Designing a minibinder against a bacterial cation transporter: notes on one series of mutants

The target is a cation transporter from Anaerobiospirillum; the sequence used may be a single domain of it. The binder is a helical minibinder of 87 residues.

Target sequence: MGFVTNLAIKGKAKFLVSQVQIASMIEGRLRVIYSELKHDAELRSQVHNELSQIKEITSFTINPITGSVVINYDQTKAAQNQFLSELLLQAHAKWQKARA
Starting binder sequence: NSSSLESKKSEYISQLRELLLKYENEEFRSKVDRIISLMEKKEVSEELLKYIEIFIKAMAGLAAGDEAFDPEDAMDNADVILKELED

The two are predicted to dock like this:
Amino acid sequence: MGFVTNLAIKGKAKFLVSQVQIASMIEGRLRVIYSELKHDAELRSQVHNELSQIKEITSFTINPITGSVVINYDQTKAAQNQFLSELLLQAHAKWQKARA
Amino acid sequence: NSSSLESKKSEYISQLRELLLKYENEEFRSKVDRIISLMEKKEVSEELLKYIEIFIKAMAGLAAGDEAFDPEDAMDNADVILKELED
């Protein structure tokens, strides 16, 4: 897990967060809206598979009608997952900026 | 099969009415009441019934305290279904 791996994780998280609207965010819970989820069943399957593989996520839903993804996670354990922690950092920054 | 679709529509209307008893938000209740009213007046496509089934699952999940479902998302879901029914 060298410098190159950390940069790739940071870049992926930044890109994913740039594609979504942050609908709400509190400790342990993130709701995003991504309109492409409404029309792309393979994207929905891919997102479902990726979220299912993150053990720190305790539950989630993907709503194909609204494009909404709700993610509940264990905040203590999330800090130990490099991808999840970076994704949450980027999401929180975007959420705060949108509210300012 | 129109007989099968009408049976499914009737089942979903019953479920919506029962679940709505657990909700107090006036705006949400008004939207669901309108959805039911339109479903009673119109033929509803199989695709729209699938959207309504997803909405029913969200209402059931919220009523059961399932934190994977979200009240604001349920409101948005109702708006989409209403738009489809009103068209």

The site on the target is a patch of strand residues, R29, R31, S59, F60, T61, I62, N63, S68, V70 and N72, together with the loop residues P64, I65 and T66. Two features stand out: a pair of positively charged arginines, and a greasy spot around I65.

The starting binder met this patch with three segments. In its helix 3, Y51 and I54 lay against the target's I65, and I54 also touched P64. In the loop that follows, the backbone of E67 hydrogen-bonded to R29 and N72, A68 touched F60 and made a backbone hydrogen bond to T61, F69 touched T61 and made a backbone hydrogen bond to R29, and D70 formed salt bridges with R29 and R31. In helix 4, D73 and D76 formed salt bridges with R31. D73 also hydrogen-bonded to N63, T66 and S68, N77 hydrogen-bonded to N63, and V80 rested on I65.

Structures and effects alike were computed, the effects from scores of the interface; nothing was measured in the laboratory. Each mutant was compared with the parent sequence, the best design up to that point. A mutant computed to be favorable became the new parent sequence; any other was set aside.

1. The first mutant combined I54Y, F69I and D76Q, and was computed to be strongly unfavorable. In helix 3, Y54 kept the contacts with the target's P64 and I65 and added N63. The losses lay elsewhere: I69 gave up the backbone hydrogen bond to R29 and most of the contact with T61, and Q76 no longer formed the salt bridge with R31. Glutamine is polar but uncharged, so it could not replace the aspartate's attraction to an arginine, which may be part of the explanation.

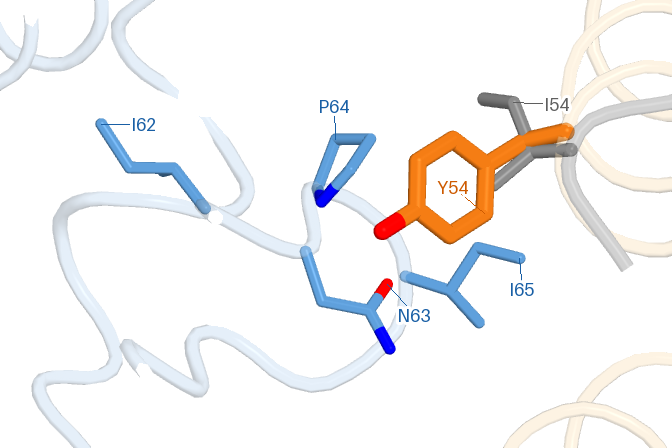
Close-up of I54Y, with the old side chain in gray, the new one in orange and the target's I62, N63, P64 and I65 in blue. These views use one predicted model apiece and draw its polar contacts as dashes; some don't hold up in repeat predictions, and the text doesn't count them.

2. The next mutant carried I54T, E67I and A68G. Together these changes were computed to be strongly unfavorable. T54 still touched I65 but not P64. At position 67 the backbone hydrogen bonds to R29 and N72 survived, and the isoleucine even gained contact with N72. G68 kept its backbone hydrogen bond to T61 but lost contact with F60. Glycine has no side chain to fill the space, a likely contributor, though the three changes cannot be separated.

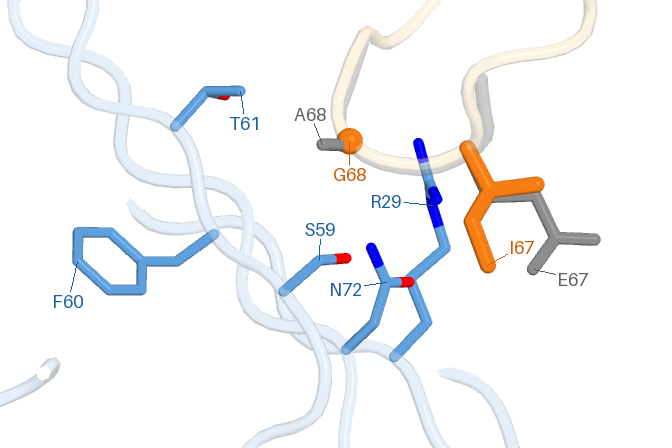
Close-up of E67I and A68G beside the target's R29, S59, F60, T61 and N72.

3. F69Y, D73F and D76E were then made in the same parent sequence, and the mutant was computed to be strongly unfavorable. The model did not settle on a trustworthy binding arrangement, so the new contacts cannot be read. What was at stake is clear: D73 had held R31 by a salt bridge and N63, T66 and S68 by hydrogen bonds. Phenylalanine has neither the charge nor the polar group for those roles, a plausible reason for the result.

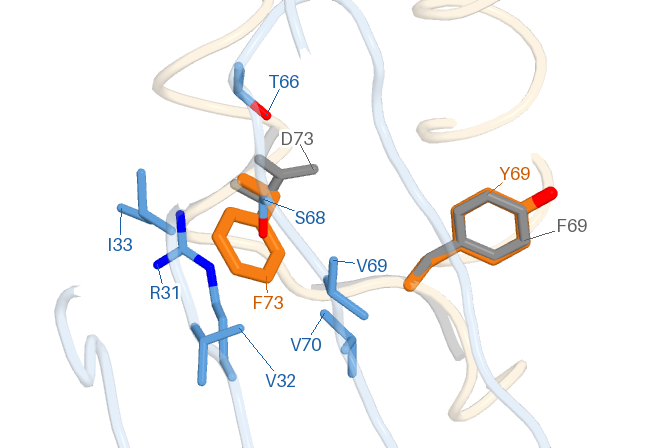
Close-up of D73F and F69Y, with the mutant laid onto the earlier design's pose, near the target's R31, V32, I33, T66, S68, V69 and V70.

4. With E67L, D73W and V80M, the mutant was again computed to be strongly unfavorable. No reliable arrangement was predicted here either. In the parent sequence, E67 used its backbone to bond R29 and N72, V80 covered I65, and D73 sat among R31, N63, T66 and S68. Tryptophan is much larger than aspartate and carries no charge, so it was probably a poor substitute in that polar pocket.

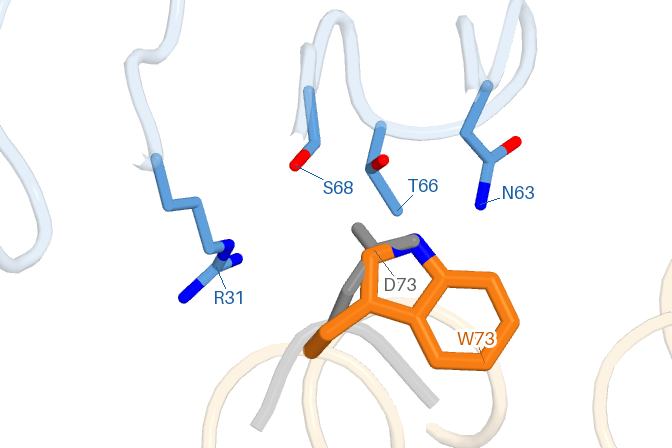
Close-up of D73W, with the mutant laid onto the earlier design's pose, near the target's R31, N63, T66 and S68.

5. Another set paired E67Y and A68G with D76H, and it was computed to be strongly unfavorable. Y67 retained the backbone hydrogen bonds to R29 and N72, and G68 retained the one to T61, but the alanine's contact with F60 was gone. H76 touched T66 instead of bridging to R31, while N77 lost its own contact with T66. Histidine cannot supply the negative charge that aspartate offered R31, which may have counted against the mutant.

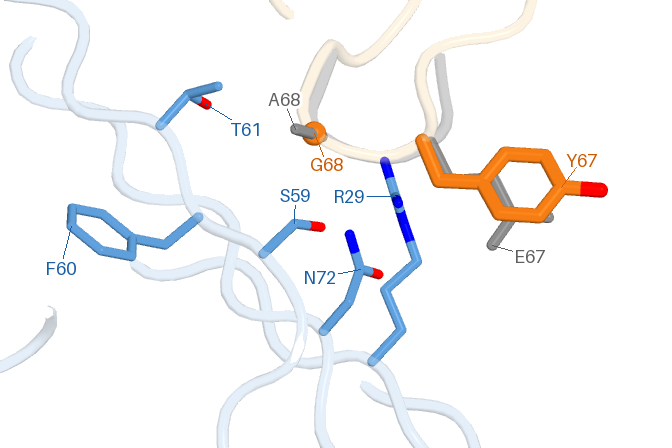
Close-up of A68G and E67Y beside the target's R29, S59, F60, T61 and N72.

6. Helix 4 alone was altered next, by E72Q, D73T and N77F; the mutant was computed to be strongly unfavorable. Its binding arrangement was not predicted with confidence. E72 had been only near R31, without a firm contact, whereas N77 had hydrogen-bonded to N63 and touched I65 and T66. Threonine at 73 could still hydrogen-bond, but it has no charge to pair with R31, and that loss may have mattered.

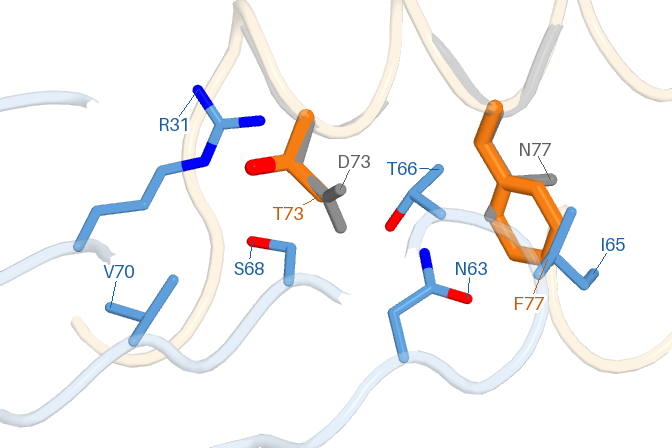
Close-up of D73T and N77F, with the mutant laid onto the earlier design's pose, near the target's R31, N63, I65, T66, S68 and V70.

7. Three leucines were introduced as I54L, D70L and E72L, a combination computed to be strongly unfavorable. The predicted complex was too uncertain to show what the leucines did. I54L was a mild change, one greasy side chain for another of the same size, at a spot facing P64 and I65. D70L was not mild: a neutral leucine could not form the salt bridges that D70 had made with R29 and R31, so it is the more likely source of trouble.

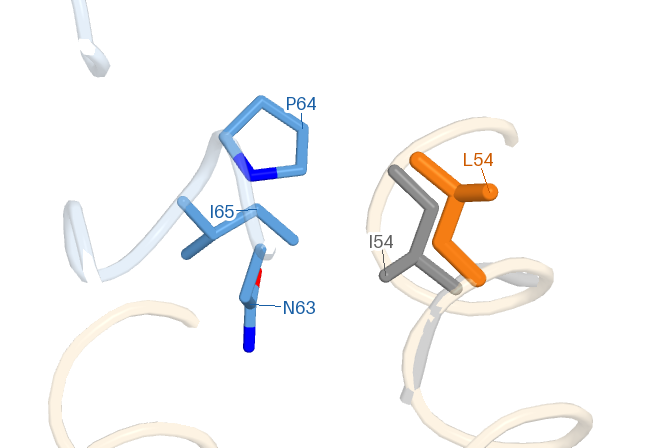
Close-up of I54L, with the mutant laid onto the earlier design's pose, near the target's N63, P64 and I65.

8. A68I, F69L and N77D came together in a mutant computed to be strongly unfavorable. With no dependable arrangement, only the old contacts can guide us. A68 had fitted against F60, F69 against T61, and N77 against N63, I65 and T66. Isoleucine is considerably bulkier than alanine and may have crowded the surface near F60, but the other two changes could equally have contributed.

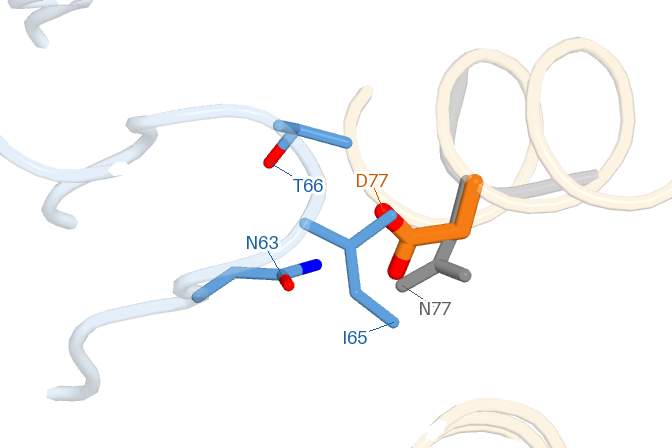
Close-up of N77D, with the mutant laid onto the earlier design's pose, near the target's N63, I65 and T66.

9. F69N, E72W and D73I followed, and were computed to be strongly unfavorable as a group. Once more the contacts of the mutant could not be resolved. F69 had lain against T61, and asparagine is smaller and more polar. The more telling change was perhaps D73I, since isoleucine can neither pair with R31 nor hydrogen-bond through its side chain to N63, T66 or S68.

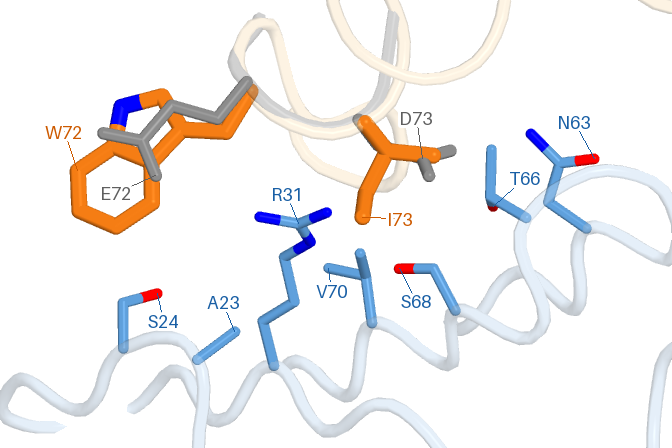
Close-up of D73I and E72W, with the mutant laid onto the earlier design's pose, near the target's A23, S24, R31, N63, T66, S68 and V70.

10. One change in each segment, Y51H, D70N and V80L, gave a mutant computed to be strongly unfavorable. The model offered no secure arrangement. Y51 and V80 had both touched I65, while D70 had bridged to R29 and R31 and rested on V70. Asparagine is close to aspartate in size but neutral, so the lost charge at position 70 is a reasonable suspect.

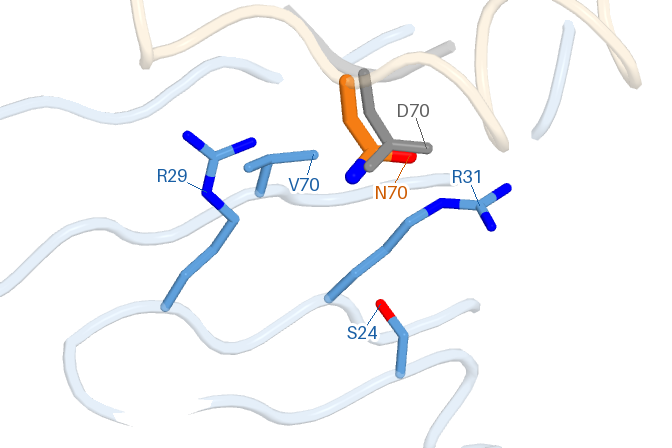
Close-up of D70N beside the target's S24, R29, R31 and V70.

11. E72A, D73E and N77Q were tested together, and the outcome was computed to be strongly unfavorable. This mutant is instructive because D73E kept the negative charge. Even so, no confident arrangement emerged. Glutamate and glutamine are each longer than the residues they replaced, and the extra length may have suited the contacts with R31, N63, T66 and S68 badly; the model cannot show this directly.

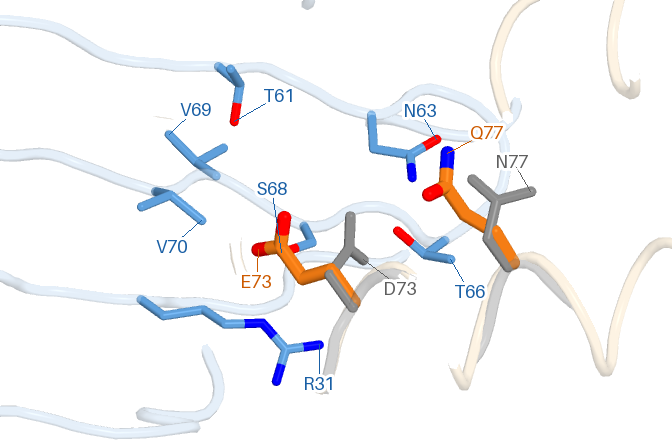
Close-up of D73E and N77Q, with the mutant laid onto the earlier design's pose, near the target's R31, T61, N63, T66, S68, V69 and V70.

12. In the mutant with E67D, A68P and D73N, binding was computed to be strongly unfavorable. The predicted arrangement was again unreliable. D73N changed the size of the side chain very little but removed its charge. That fits a need for a negative group opposite R31, although A68P, at a residue that touched F60 and bonded T61, may have done as much harm.

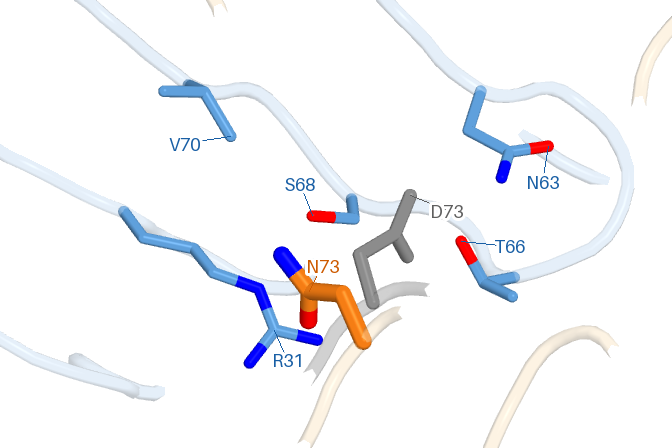
Close-up of D73N, with the mutant laid onto the earlier design's pose, near the target's R31, N63, T66, S68 and V70.

13. Y51T, A58F and E67P were combined next, and the mutant was computed to be favorable, so it became the parent sequence. T51 still touched I65. F58, replacing an alanine with no steady contact, reached N63. P67 kept the backbone hydrogen bonds to R29 and N72, A68 gained contact with T61, and D73 gained contact with R31. There were costs: D70 lost its salt bridge with R31 while keeping the one with R29, and D73 and N77 lost contacts with T66. The added surface of the phenylalanine may have helped, but no single change can be credited.

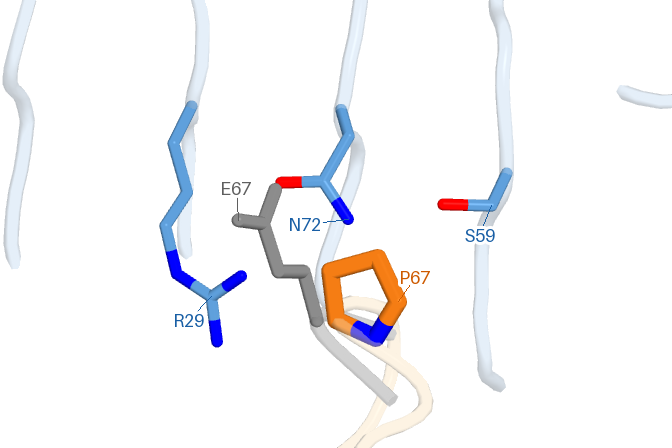
Close-up of E67P beside the target's R29, S59 and N72.

14. From this new parent sequence, P67F, D70T and E72I were made, and the mutant was computed to be strongly unfavorable. F67 kept its backbone hydrogen bond to N72 but not to R29. T70 touched V70 of the target but lost the salt bridge with R29, and F69 lost its backbone bond to the same arginine. I72 gained contact with R31, while D73 lost contacts with R31 and N63. Several ties to R29 vanished together, and uncharged T70 could not restore the ionic one.

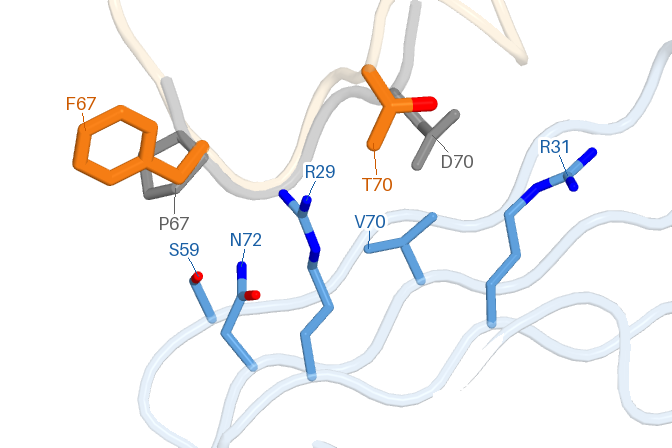
Close-up of P67F and D70T beside the target's R29, R31, S59, V70 and N72.

15. F55H, F58P and P67D formed the next mutant, computed to be strongly unfavorable. Its contacts could not be assigned with confidence. F55 had been only near I65, F58 had touched N63, and P67 had bonded R29 and N72 through its backbone. Proline tends to disrupt helices, so F58P may have disturbed helix 3 itself.

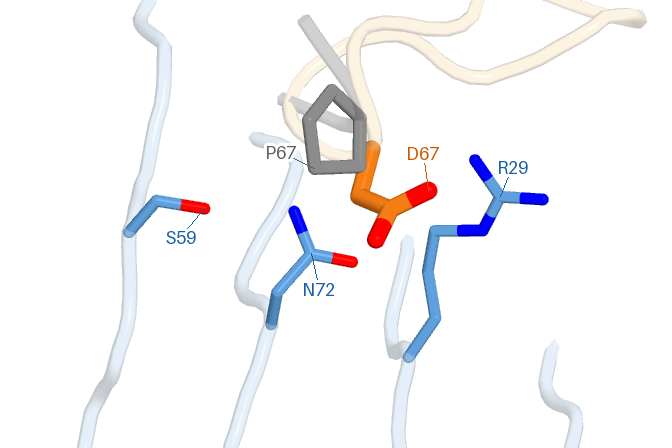
Close-up of P67D beside the target's R29, S59 and N72.

16. The mutant with A68G, E72K and D73E was computed to be strongly unfavorable. G68 kept the backbone bond to T61 but lost the alanine's contacts with S59, F60 and T61. E73 preserved the salt bridge with R31 and the hydrogen bonds to N63, T66 and S68, losing only its closer contact with N63. F69 lost its backbone bond to R29. K72 placed a positive charge near the positive R31, and this repulsion probably did not help.

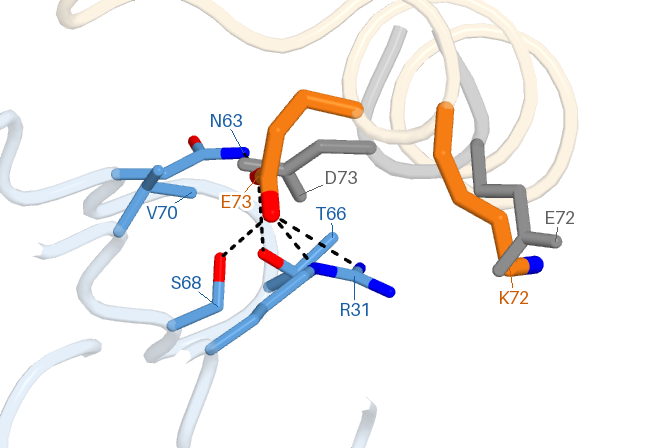
Close-up of D73E and E72K beside the target's R31, N63, T66, S68 and V70.

17. T51K, F69Y and E72I were made together, and this mutant was computed to be favorable; it replaced the parent sequence. K51 still touched I65, and Y69 still touched T61, though without the backbone bond to R29. I72 now lay against R31, where E72 had made no firm contact. In exchange, D73 lost its hydrogen bond to N63 and some contact with N63 and R31, but kept its salt bridge. The new contact at position 72 may explain part of the gain.

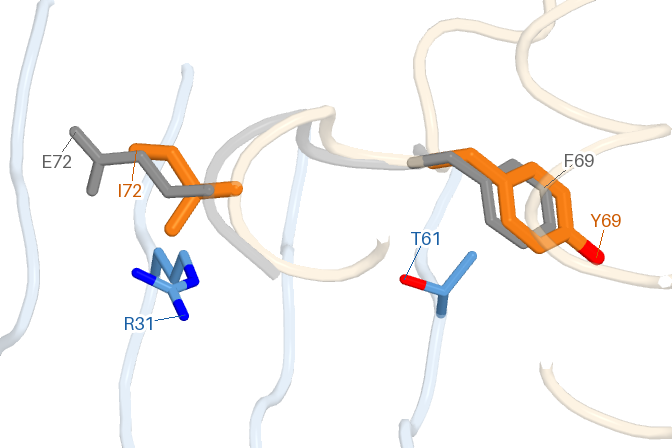
Close-up of F69Y and E72I beside the target's R31 and T61.

18. D70L, N77Y and V80M were then introduced, and the mutant was computed to be strongly unfavorable. No dependable arrangement was found. D70 had bridged to R29, N77 had bonded N63 and touched I65, and V80 had also touched I65. Leucine cannot replace the charge facing R29, a likely but unproven cause.

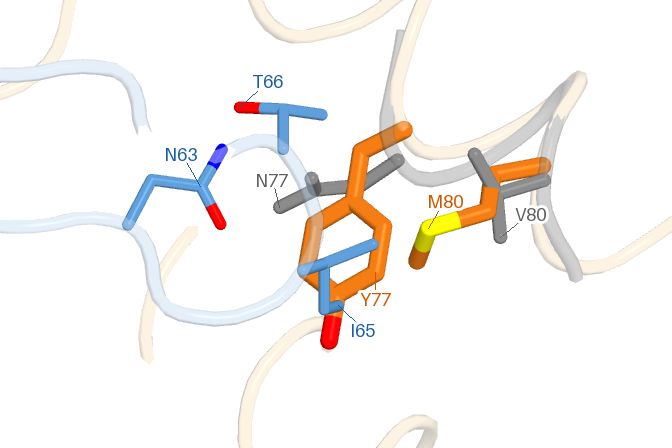
Close-up of N77Y and V80M, with the mutant laid onto the earlier design's pose, near the target's N63, I65 and T66.

19. A68G, I72G and D73Q were combined, and the mutant was computed to be strongly unfavorable. G68 kept only its backbone bond to T61, and G72 lost the isoleucine's contact with R31. Q73 found a hydrogen bond to T61 and a contact with V70, but gave up the salt bridge with R31 and the hydrogen bond to S68. Two glycines removed side-chain surface, and neutral glutamine removed a charge; either could have contributed.

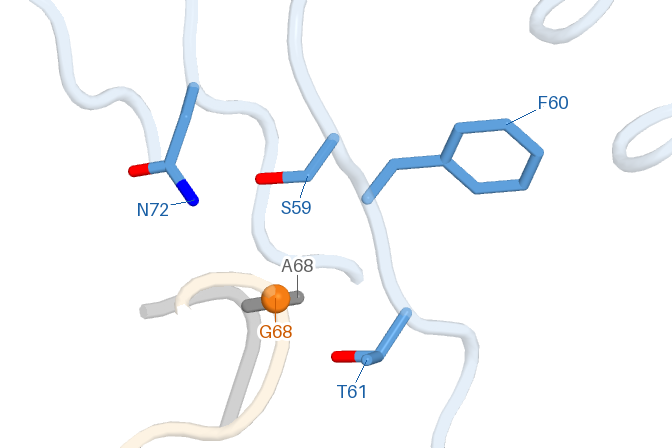
Close-up of A68G beside the target's S59, F60, T61 and N72.

The best design by computation was therefore the mutant of paragraph 17, which differs from the starting binder at positions 51, 58, 67, 69 and 72.

Final binder sequence: NSSSLESKKSEYISQLRELLLKYENEEFRSKVDRIISLMEKKEVSEELLKKIEIFIKFMAGLAAGDPAYDPIDAMDNADVILKELED

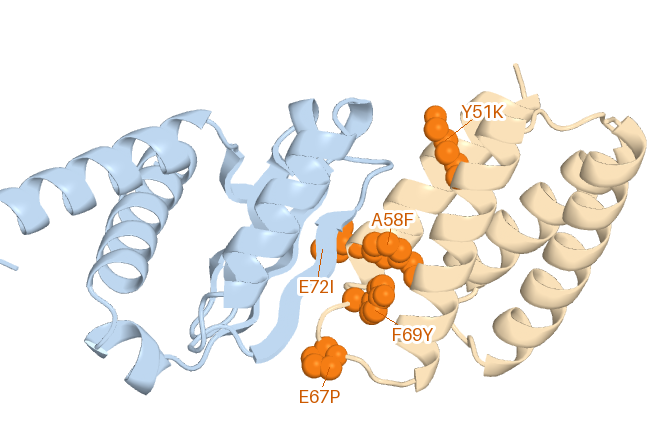
The whole final complex, with the target in pale blue, the binder in pale orange and the side chains that differ from the start as orange spheres.

What this target wants from a binder

The predictions favor acidic residues opposite the target's arginines. In the final model, D70 pairs with R29, and D73 and D76 pair with R31. Every mutant altered at any of these binder positions was computed to be strongly unfavorable. That includes those with glutamate at 73 or 76, so charge alone may not be enough and aspartate is the safer choice. All of these changes came in groups, so the cost of each one remains uncertain.

At position 68 the predictions favor alanine, small but not bare. Glycine repeatedly lost the contact with F60, while isoleucine and proline also appeared only in unfavorable mutants. Around I65, keep I54 and V80; none of their replacements appeared in a favorable mutant. The same holds for N77, which hydrogen-bonds to N63.

Other positions have more freedom. Position 51 accepted threonine and then lysine, both still touching I65. Phenylalanine at 58 and proline at 67 arrived together in a favorable mutant. Position 67 works mainly through its backbone, yet the other side chains tried there appeared only in unfavorable mutants. Tyrosine at 69 and isoleucine at 72 each appeared in both a favorable and an unfavorable mutant, so their value depends on, or is hidden by, the changes beside them.

What to avoid, on these predictions, is neutralizing the aspartates, stripping position 68 to glycine, or placing a positive charge near R31. Testing the changes one at a time would show which of them truly matter.